User: Here are the two sequences.

The target, a bacterial LAGLIDADG homing endonuclease domain-containing protein: MGKRGPKPKGAVKIRWSANFAYAIGLLATDGCLSKDGRHVDFTSKELEQLRNFKQCLELNVKIASKRSGRGDRWQFRIQFGDVLLYRFLLNIGFMPAKSKVIGALDIPPRYLFDFLRGHFDGDGSFHSYWDPRWKSSFMFYTTFVSASKTHIDWLRTMISDSLGIRGHITKSRNASVYQLKYAKADSLKLLRKLYYNNRVVCLSRKRVKVERALAAVGEKL

The starting minibinder: MTDKELLKAAMRSLTPEQKAAFMKHAKKVKKNGNEDPGFHLIHGMVEAAKQNNPELAGRDFTNEDLDKLLKELDKLSLEEIEEILKQ

Structure prediction before any mutation:
Amino acid sequence: MGKRGPKPKGAVKIRWSANFAYAIGLLATDGCLSKDGRHVDFTSKELEQLRNFKQCLELNVKIASKRSGRGDRWQFRIQFGDVLLYRFLLNIGFMPAKSKVIGALDIPPRYLFDFLRGHFDGDGSFHSYWDPRWKSSFMFYTTFVSASKTHIDWLRTMISDSLGIRGHITKSRNASVYQLKYAKADSLKLLRKLYYNNRVVCLSRKRVKVERALAAVGEKL
Amino acid sequence: MTDKELLKAAMRSLTPEQKAAFMKHAKKVKKNGNEDPGFHLIHGMVEAAKQNNPELAGRDFTNEDLDKLLKELDKLSLEEIEEILKQ
Repeated sequence: MGKRGPKPKGAVKIRWSANFAYAIGLLATDGCLSKDGRHVDFTSKELEQLRNFKQCLELNVKIASKRSGRGDRWQFRIQFGDVLLYRFLLNIGFMPAKSKVIGALDIPPRYLFDFLRGHFDGDGSFHSYWDPRWKSSFMFYTTFVSASKTHIDWLRTMISDSLGIRGHITKSRNASVYQLKYAKADSLKLLRKLYYNNRVVCLSRKRVKVERALAAVGEKL
Repeated sequence: MTDKELLKAAMRSLTPEQKAAFMKHAKKVKKNGNEDPGFHLIHGMVEAAKQNNPELAGRDFTNEDLDKLLKELDKLSLEEIEEILKQ
């Protein structure tokens, strides 16, 4: 009987950390679990997001680039097989392909804001402007989005429990998504938790946009 | 100060040009019933009022404060809004 080598491992080490939670946040917005019980897909128009995803999961797979079917825009994609990660994602509340009914996710409270930073970088927005109605008011908002009302309600609850701020949820009549919106005072509190030091993994474009808007009102992260 | 009193104080703190803009957009908000434009209207209005009224300048308006003020605005008729703005 010959000796056996090490058992096969999944492509990803499954261990909670700030970076792992950030990657879970990216998956919650731009990830897809294939129905085969094995493959995980992640796509983005922003190459940095793919690089961050790889960094946070210590994943050594190739980034592919594709043009959209009808668009002239490039998208970047990672697809990989990992049965252990797939099962872990199901266990914390992810669902296979085409689910728009994702609900609460089992995220350790210690890593909540790392997860939220990933969620924000994936589908969230930061919008700032001088209000054209009065021209004297500098405005900004921080927004999370989801097509699932259950998921967006869960986000609001988790942020409220942790920071004591209550987000404003809206849905336009034509929109397929819900928005969880934080106005100026609450945005400051939230953003400082998302970007709690200079070294957190994030989408640089959004961090710079936030920093510039805060500087306009004499604030910083 | 009650939420109603705070709303009136903020509305009365606007300049004449700002009051006209507020009235115009308040009419649209009441016709449409969409909460998002109303939320943005209240938020912009209180930030403008803060720049005109020293008693408001140091005040932070949280989302919860803005939602309460929007609720008070929704209770007012257009005639009541106009009367407050004439003050």

Where do they meet?

Advisor: The target's site includes a loop bearing Arg133 and Trp134, strands carrying Met139, Tyr141, His168 and Lys181, the nearby Arg166, and a helix beginning at Lys184. The binder faces it with its second, third and fourth helices. The binder has 87 residues, so every three-digit position belongs to the target. All structures, and the effect of each substitution, are inferred by computation rather than measured.

User: The first round changes binder Glu35 to Arg, Leu41 to Val and Glu47 to Asp. What happens?

Advisor: Glu35 grazes target His168 and Ile169, Leu41 rests on Trp134, and Glu47 lies against Met139 while forming a salt bridge with Lys184. The variant underperforms badly in silico, with no reliable binding pose. The shorter Val and Asp may fall short of their partners, but no single substitution can be blamed.

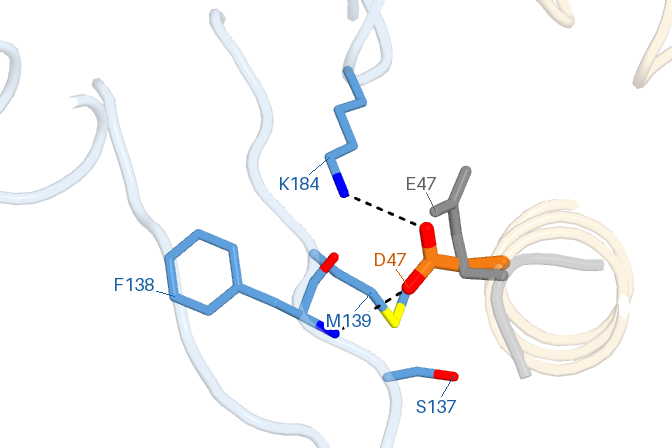
Glu47 to Asp near Met139 and Lys184, with the old side chain gray, the new one orange and target residues blue. These views use one predicted model apiece and draw its polar contacts as dashes; a bond that most other predictions lack is treated as absent in the text.

User: What about Phe39 to Trp with Glu47 to Gln?

Advisor: Phe39 sits against target Tyr141, His168 and Ala183, and Glu47 contacts Met139 and Lys184. This pair is predicted to bind better and becomes the running best. Trp39 keeps the old contacts and adds Lys181, while Gln47 keeps Met139 but gives up the salt bridge. Elsewhere, binder Gln51 gains a hydrogen bond to Ser136, and Asn32 loses a backbone one to Arg173. The larger ring plausibly covers the patch more fully, though the two effects cannot be separated.

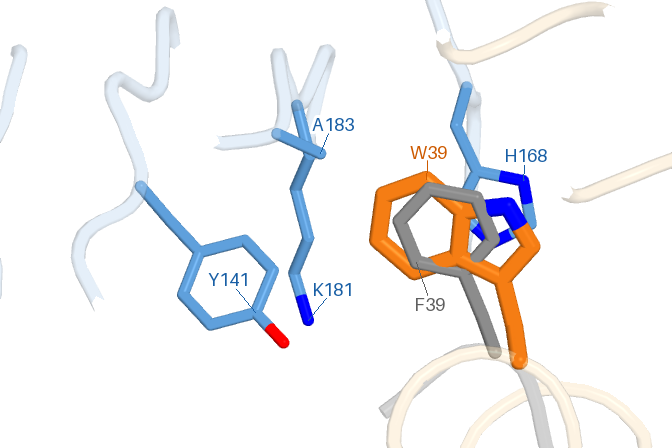
Phe39 to Trp among target Tyr141, His168, Lys181 and Ala183.

User: On that design, how do Phe22 to Leu, Trp39 to Asp and Asn63 to Asp fare?

Advisor: Phe22 leans on target Trp134, Trp39 covers the Tyr141 patch, and Asn63, in the fourth helix, hydrogen bonds to the backbone of Arg166, Lys181 and Ala183. The combination is predicted to be strongly deleterious, and the placement becomes uncertain. Removing two aromatic rings and a hydrogen bond donor offers several possible causes.

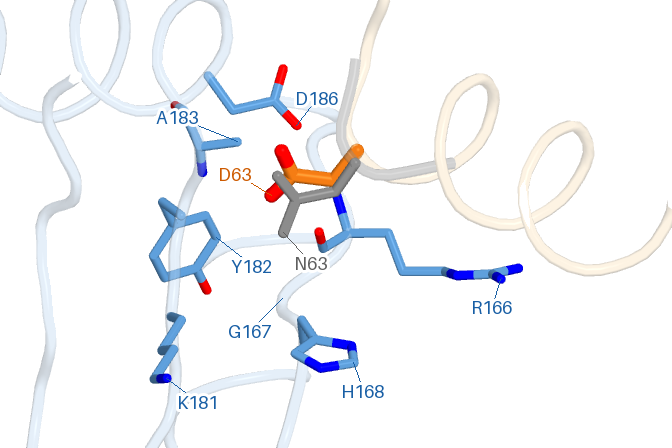
Asn63 to Asp, overlaid on the earlier pose, near target Arg166, Lys181 and Ala183.

User: And Asn63 to Asp alone?

Advisor: Besides those three bonds, Asn63 touches target Arg166 and Asp186 and bonds to Asp186 through its own backbone. This substitution is enough to make predicted binding far worse, with no dependable pose. Asp has nearly the same shape but lacks the amide NH2 that donates to backbone carbonyls. Its charge may also repel Asp186.

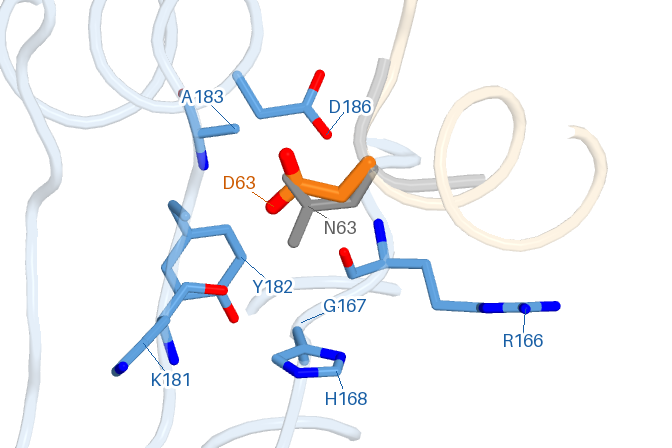
Asn63 to Asp, superimposed on the earlier pose, beside target Arg166, Lys181, Ala183 and Asp186.

User: What follows from Asp36 to Arg, Gly44 to Met and Asp67 to Phe?

Advisor: In the running best, Asp36 touches target Thr170 and pairs with Lys181, Gly44's backbone bonds to Trp134, and Asp67 pairs with Arg166. The trio underperforms by a wide margin in silico and finds no convincing pose. Losing both salt bridges could explain this, as could added bulk at position 44.

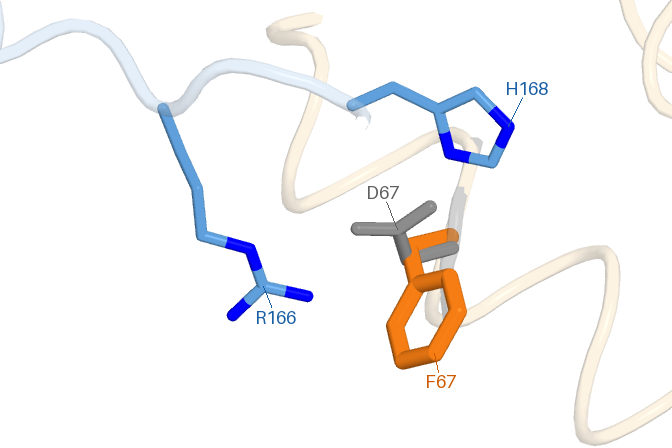
Asp67 to Phe, placed on the earlier pose, near target Arg166 and His168.

User: What does Gly44 to Asp do?

Advisor: Gly44, in the third helix, brings its backbone close enough to bond with target Trp134. Asp here is predicted to be highly deleterious, leaving the pose unresolved. There may be little room for a side chain, which would also fit the variant containing Met.

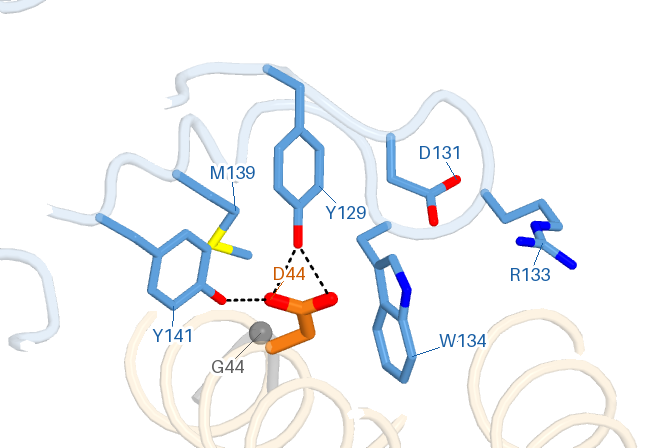
Gly44 to Asp amid target Asp131, Trp134, Met139 and Tyr141.

User: How about Leu41 to Val, Ala48 to Val and Asp67 to Tyr?

Advisor: Leu41 and Ala48 both contact target Trp134, Ala48's backbone bonds to Ser137, and Asp67 pairs with Arg166. The variant is predicted to bind much worse, without a trustworthy pose. Valine's branching near the backbone suits helices poorly and may disturb the fit around Trp134, while Tyr cannot make the salt bridge. Their shares are unknown.

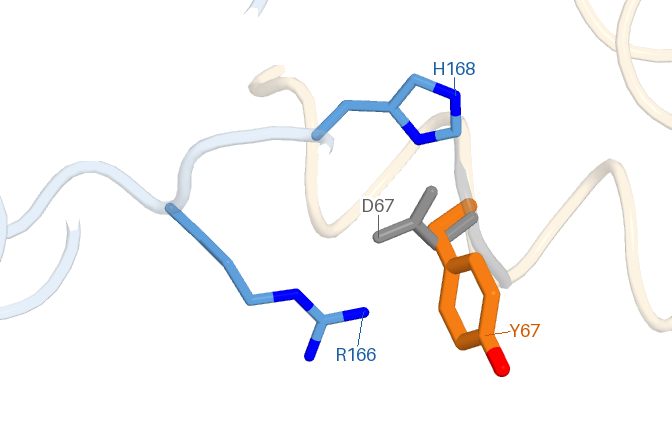
Asp67 to Tyr, laid over the earlier pose, by target Arg166 and His168.

User: And Asn63 to Gln with Glu64 to Asp?

Advisor: Asn63 makes its cluster of bonds to the target backbone, and Glu64 rests against Arg166. In silico the pair heavily underperforms, and no clear pose emerges. Gln retains the amide but extends it by one carbon, which may spoil the bonding geometry. Shortening residue 64 could also contribute.

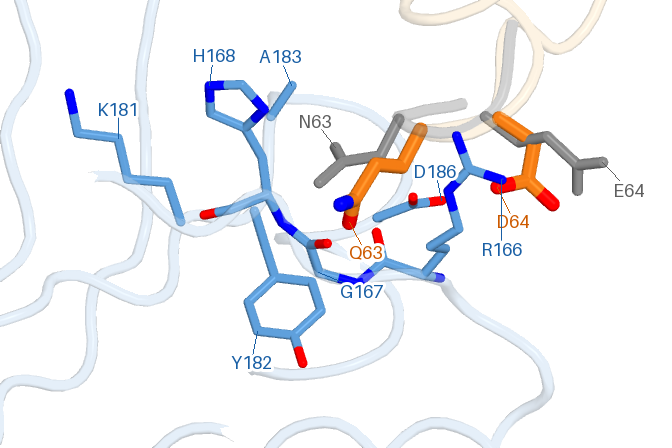
Asn63 to Gln and Glu64 to Asp, set on the earlier pose, near target Arg166, Ala183 and Asp186.

User: What is the effect of His40 to Gln with Leu41 to Ile?

Advisor: His40 lies against and hydrogen bonds to target Tyr141 and Lys181, and its backbone bonds to Arg133. Leu41 contacts Trp134. Predicted binding is far worse, with no settled placement. Gln may not reproduce the ring's bonds, or Ile may fit Trp134 poorly.

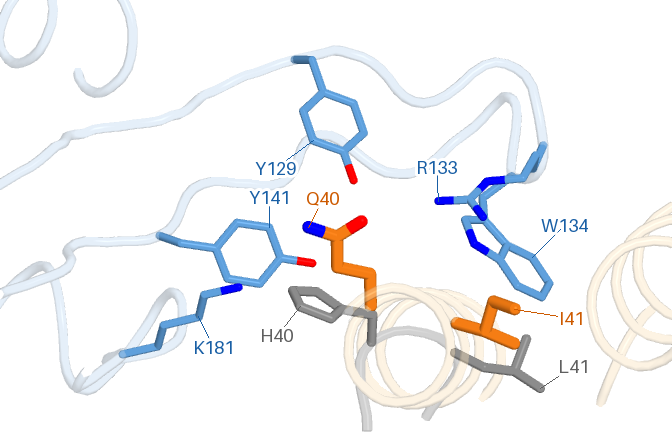
His40 to Gln and Leu41 to Ile near target Arg133, Trp134, Tyr141 and Lys181.

User: Take Trp39 to Phe, His43 to Phe and Asn63 to Asp.

Advisor: Trp39 covers its patch, and Asn63 bonds to the target backbone. His43 nestles among Met139, Tyr141, Ala183 and Lys184 and hydrogen bonds to Tyr141. The set is predicted to be severely deleterious and yields no reliable pose. Asp63 does that alone, so this says little about either Phe.

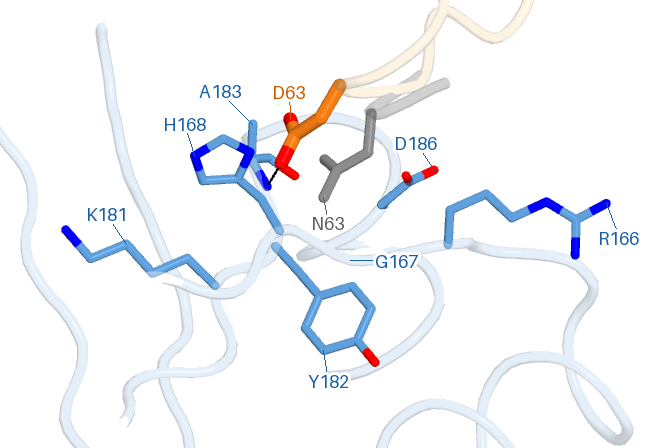
Asn63 to Asp surrounded by target Arg166, Lys181, Ala183 and Asp186.

User: What about His40 to Leu?

Advisor: His40 has both packing contacts and hydrogen bonds with target Tyr141 and Lys181. Leu underperforms sharply in silico, and the pose is left in doubt. A hydrocarbon side chain offers nothing to the charged tip of Lys181, which suggests that packing alone is insufficient here.

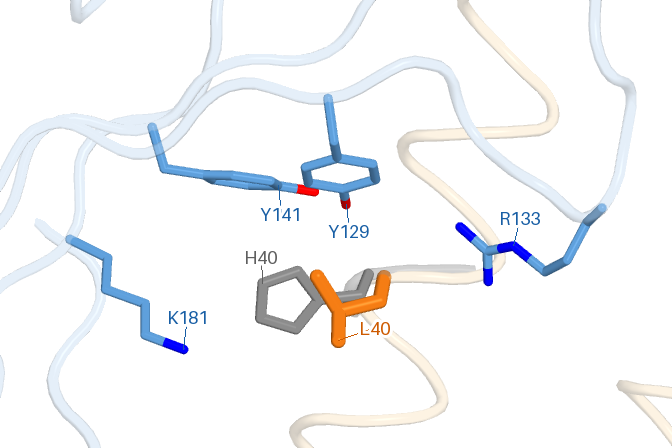
His40 to Leu, overlaid on the earlier pose, near target Arg133, Tyr141 and Lys181.

User: And Ala48 to Arg?

Advisor: Ala48 tucks against target Trp134, with a backbone bond to Ser137. With Arg, the design is predicted to bind far worse and cannot be placed with confidence. A long, charged side chain probably crowds the loop, and the earlier Val variant is also consistent with tight space.

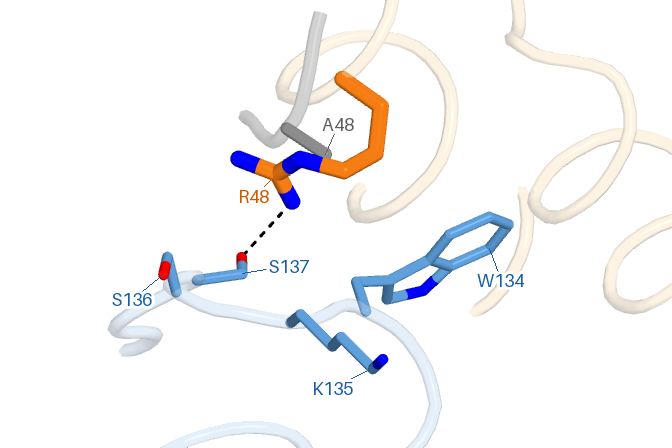
Ala48 to Arg beside the target loop from Trp134 to Ser137.

User: How does His40 to Glu do?

Advisor: His40 bonds to target Tyr141 and Lys181 through its side chain, and to Arg133 through its backbone. Glu is predicted to be beneficial and joins the running best. It keeps the Arg133 bond and forms a salt bridge with Lys181, though the Tyr141 hydrogen bond goes. Binder Gln47 also gains a bond to Lys184. Charge pairing likely compensates for the lost ring, something neither Leu nor neutral Gln can offer.

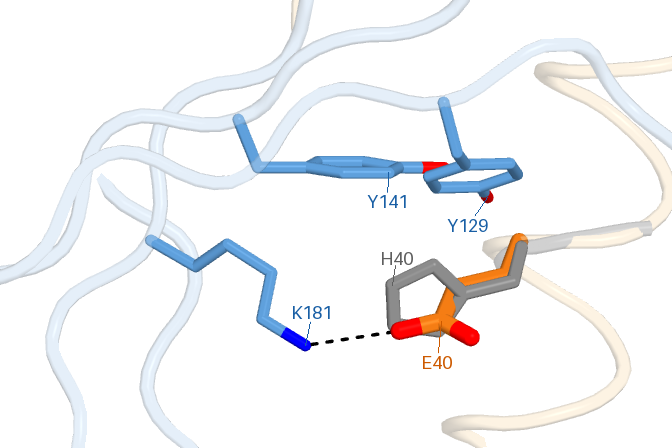
His40 to Glu near target Tyr129, Tyr141 and Lys181.

User: From there, what do Lys28 to Glu, Glu35 to Lys and Val46 to Ser give?

Advisor: None of these binder residues touches the target consistently. The variant outperforms the running best in silico, so all three substitutions carry forward. The new side chains make no lasting target contact either, while binder Ala21 and Gly44 lose their contacts with Trp134. The contacts do not explain the gain.

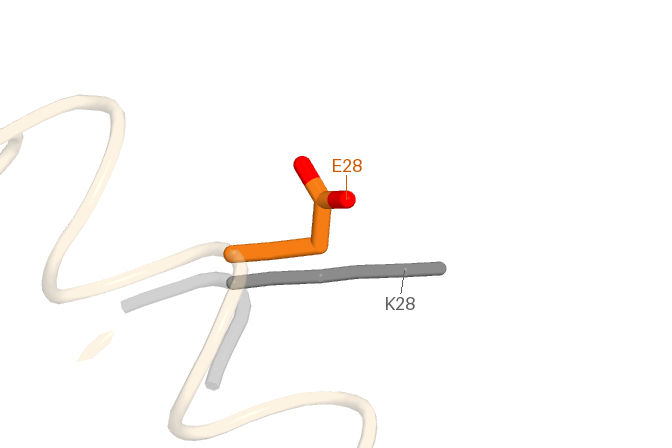
Lys28 to Glu, with no target residue close enough to be drawn.

User: What about Glu40 to Pro with Thr62 to Asp?

Advisor: Glu40 pairs with target Lys181, touches Tyr141 and bonds to Arg133 through its backbone. Thr62, in a loop, brushes Ala185 and Asp186. The prediction is for much worse binding, with no credible pose. Pro removes the charge and may distort the helix, while Asp62 could repel Asp186.

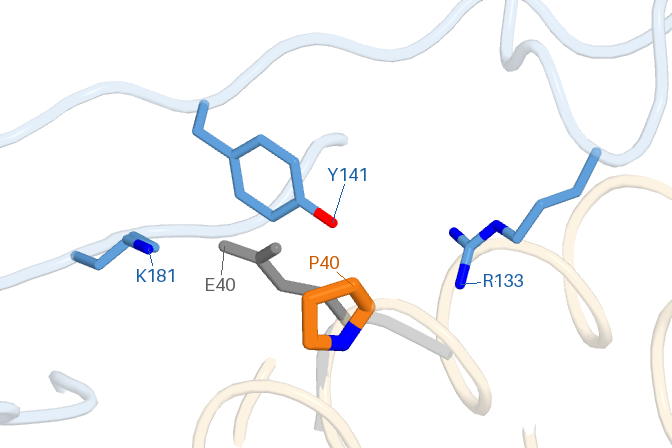
Glu40 to Pro, superimposed on the earlier pose, near target Arg133, Tyr141 and Lys181.

User: And Phe61 to Tyr?

Advisor: Phe61, in the same binder loop, only skims target Ala185. Tyr is predicted to be strongly deleterious, although a pose remains. It still skims Ala185, but binder Asp60 loses its contact there. Binder Glu17 gains a salt bridge to Lys135, and Gln18 and Gly44 gain bonds to Trp134. These shifts do not account for so large a drop, though the added hydroxyl might disturb the binder's own packing.

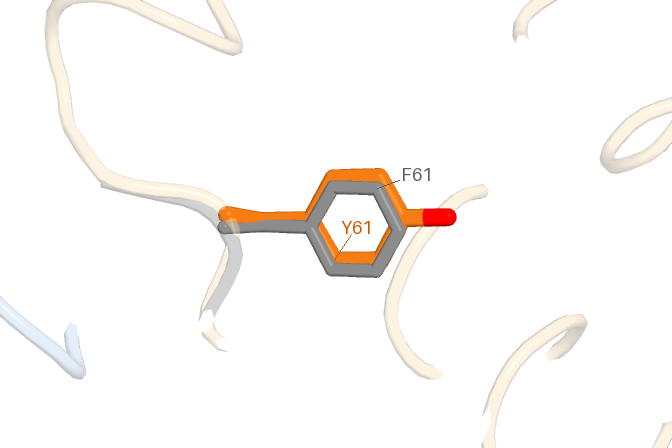
Phe61 to Tyr, with no target residue near enough to appear.

User: How do Thr2 to Asp, Trp39 to Asp and His43 to Phe fare?

Advisor: Thr2 has no regular target contact, while Trp39 and His43 both press on Tyr141 and Ala183, with His43 also bonding to Tyr141. The variant greatly underperforms in silico and has no dependable pose. Losing the broad ring and that hydrogen bond are plausible causes, though neither is isolated.

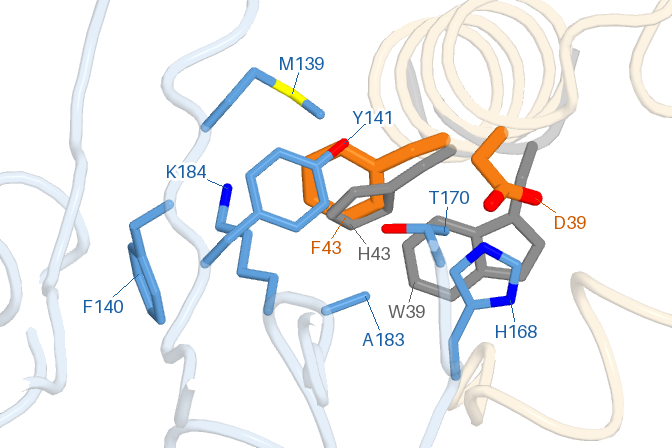
His43 to Phe and Trp39 to Asp, placed on the earlier pose, near target Met139, Tyr141, His168 and Ala183.

User: What does Trp39 to His do?

Advisor: Trp39 spans target Tyr141, His168, Lys181 and Ala183. His is predicted to bind far worse, with the placement uncertain. Its smaller, more polar ring probably covers too little of this patch, whereas both Phe and Trp support a modelled complex.

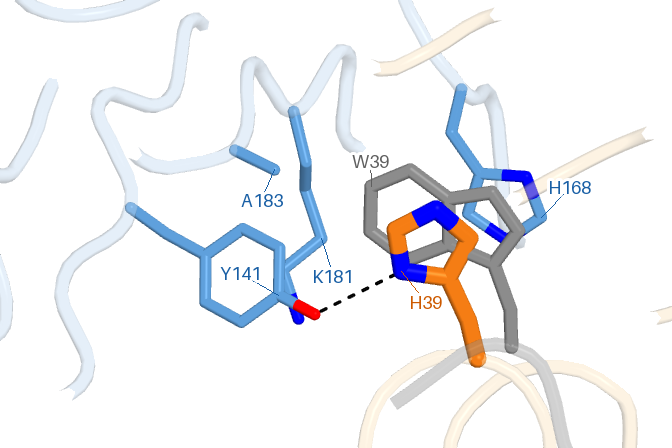
Trp39 to His among target Tyr141, His168, Lys181 and Ala183.

User: Which design is best overall?

Advisor: It carries Lys28 to Glu, Glu35 to Lys, Phe39 to Trp, His40 to Glu, Val46 to Ser and Glu47 to Gln. It is predicted to bind far better than the start, with a confidently modelled interface.

Its sequence is: MTDKELLKAAMRSLTPEQKAAFMKHAKEVKKNGNKDPGWELIHGMSQAAKQNNPELAGRDFTNEDLDKLLKELDKLSLEEIEEILKQ

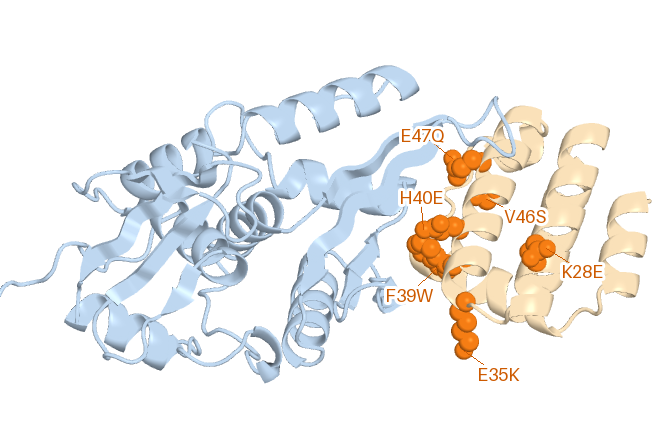
The whole final complex, with the target pale blue, the binder pale orange and side chains that differ from the start as orange spheres.

User: What does this target want from a binder?

Advisor: The predictions favor a large, hydrophobic aromatic at binder position 39, over target Tyr141 and His168, and Glu at 40 to pair with Lys181. They favor Asn at 63 for bonding to the target backbone, and Gly44 and Ala48 staying small beside the Trp134 loop.

The best design also surrounds target Trp134 with Gln18, Phe22, Leu41 and Met45, bonds His43 to Tyr141 and Gln47 to Lys184, and pairs Asp36 with Lys181 and Asp67 with Arg166. None of these was changed alone, so their individual importance is less certain.

The clearest substitutions to avoid, each predicted to be strongly deleterious by itself, are His at 39, Leu at 40, Asp at 44 or 63, Arg at 48 and Tyr at 61.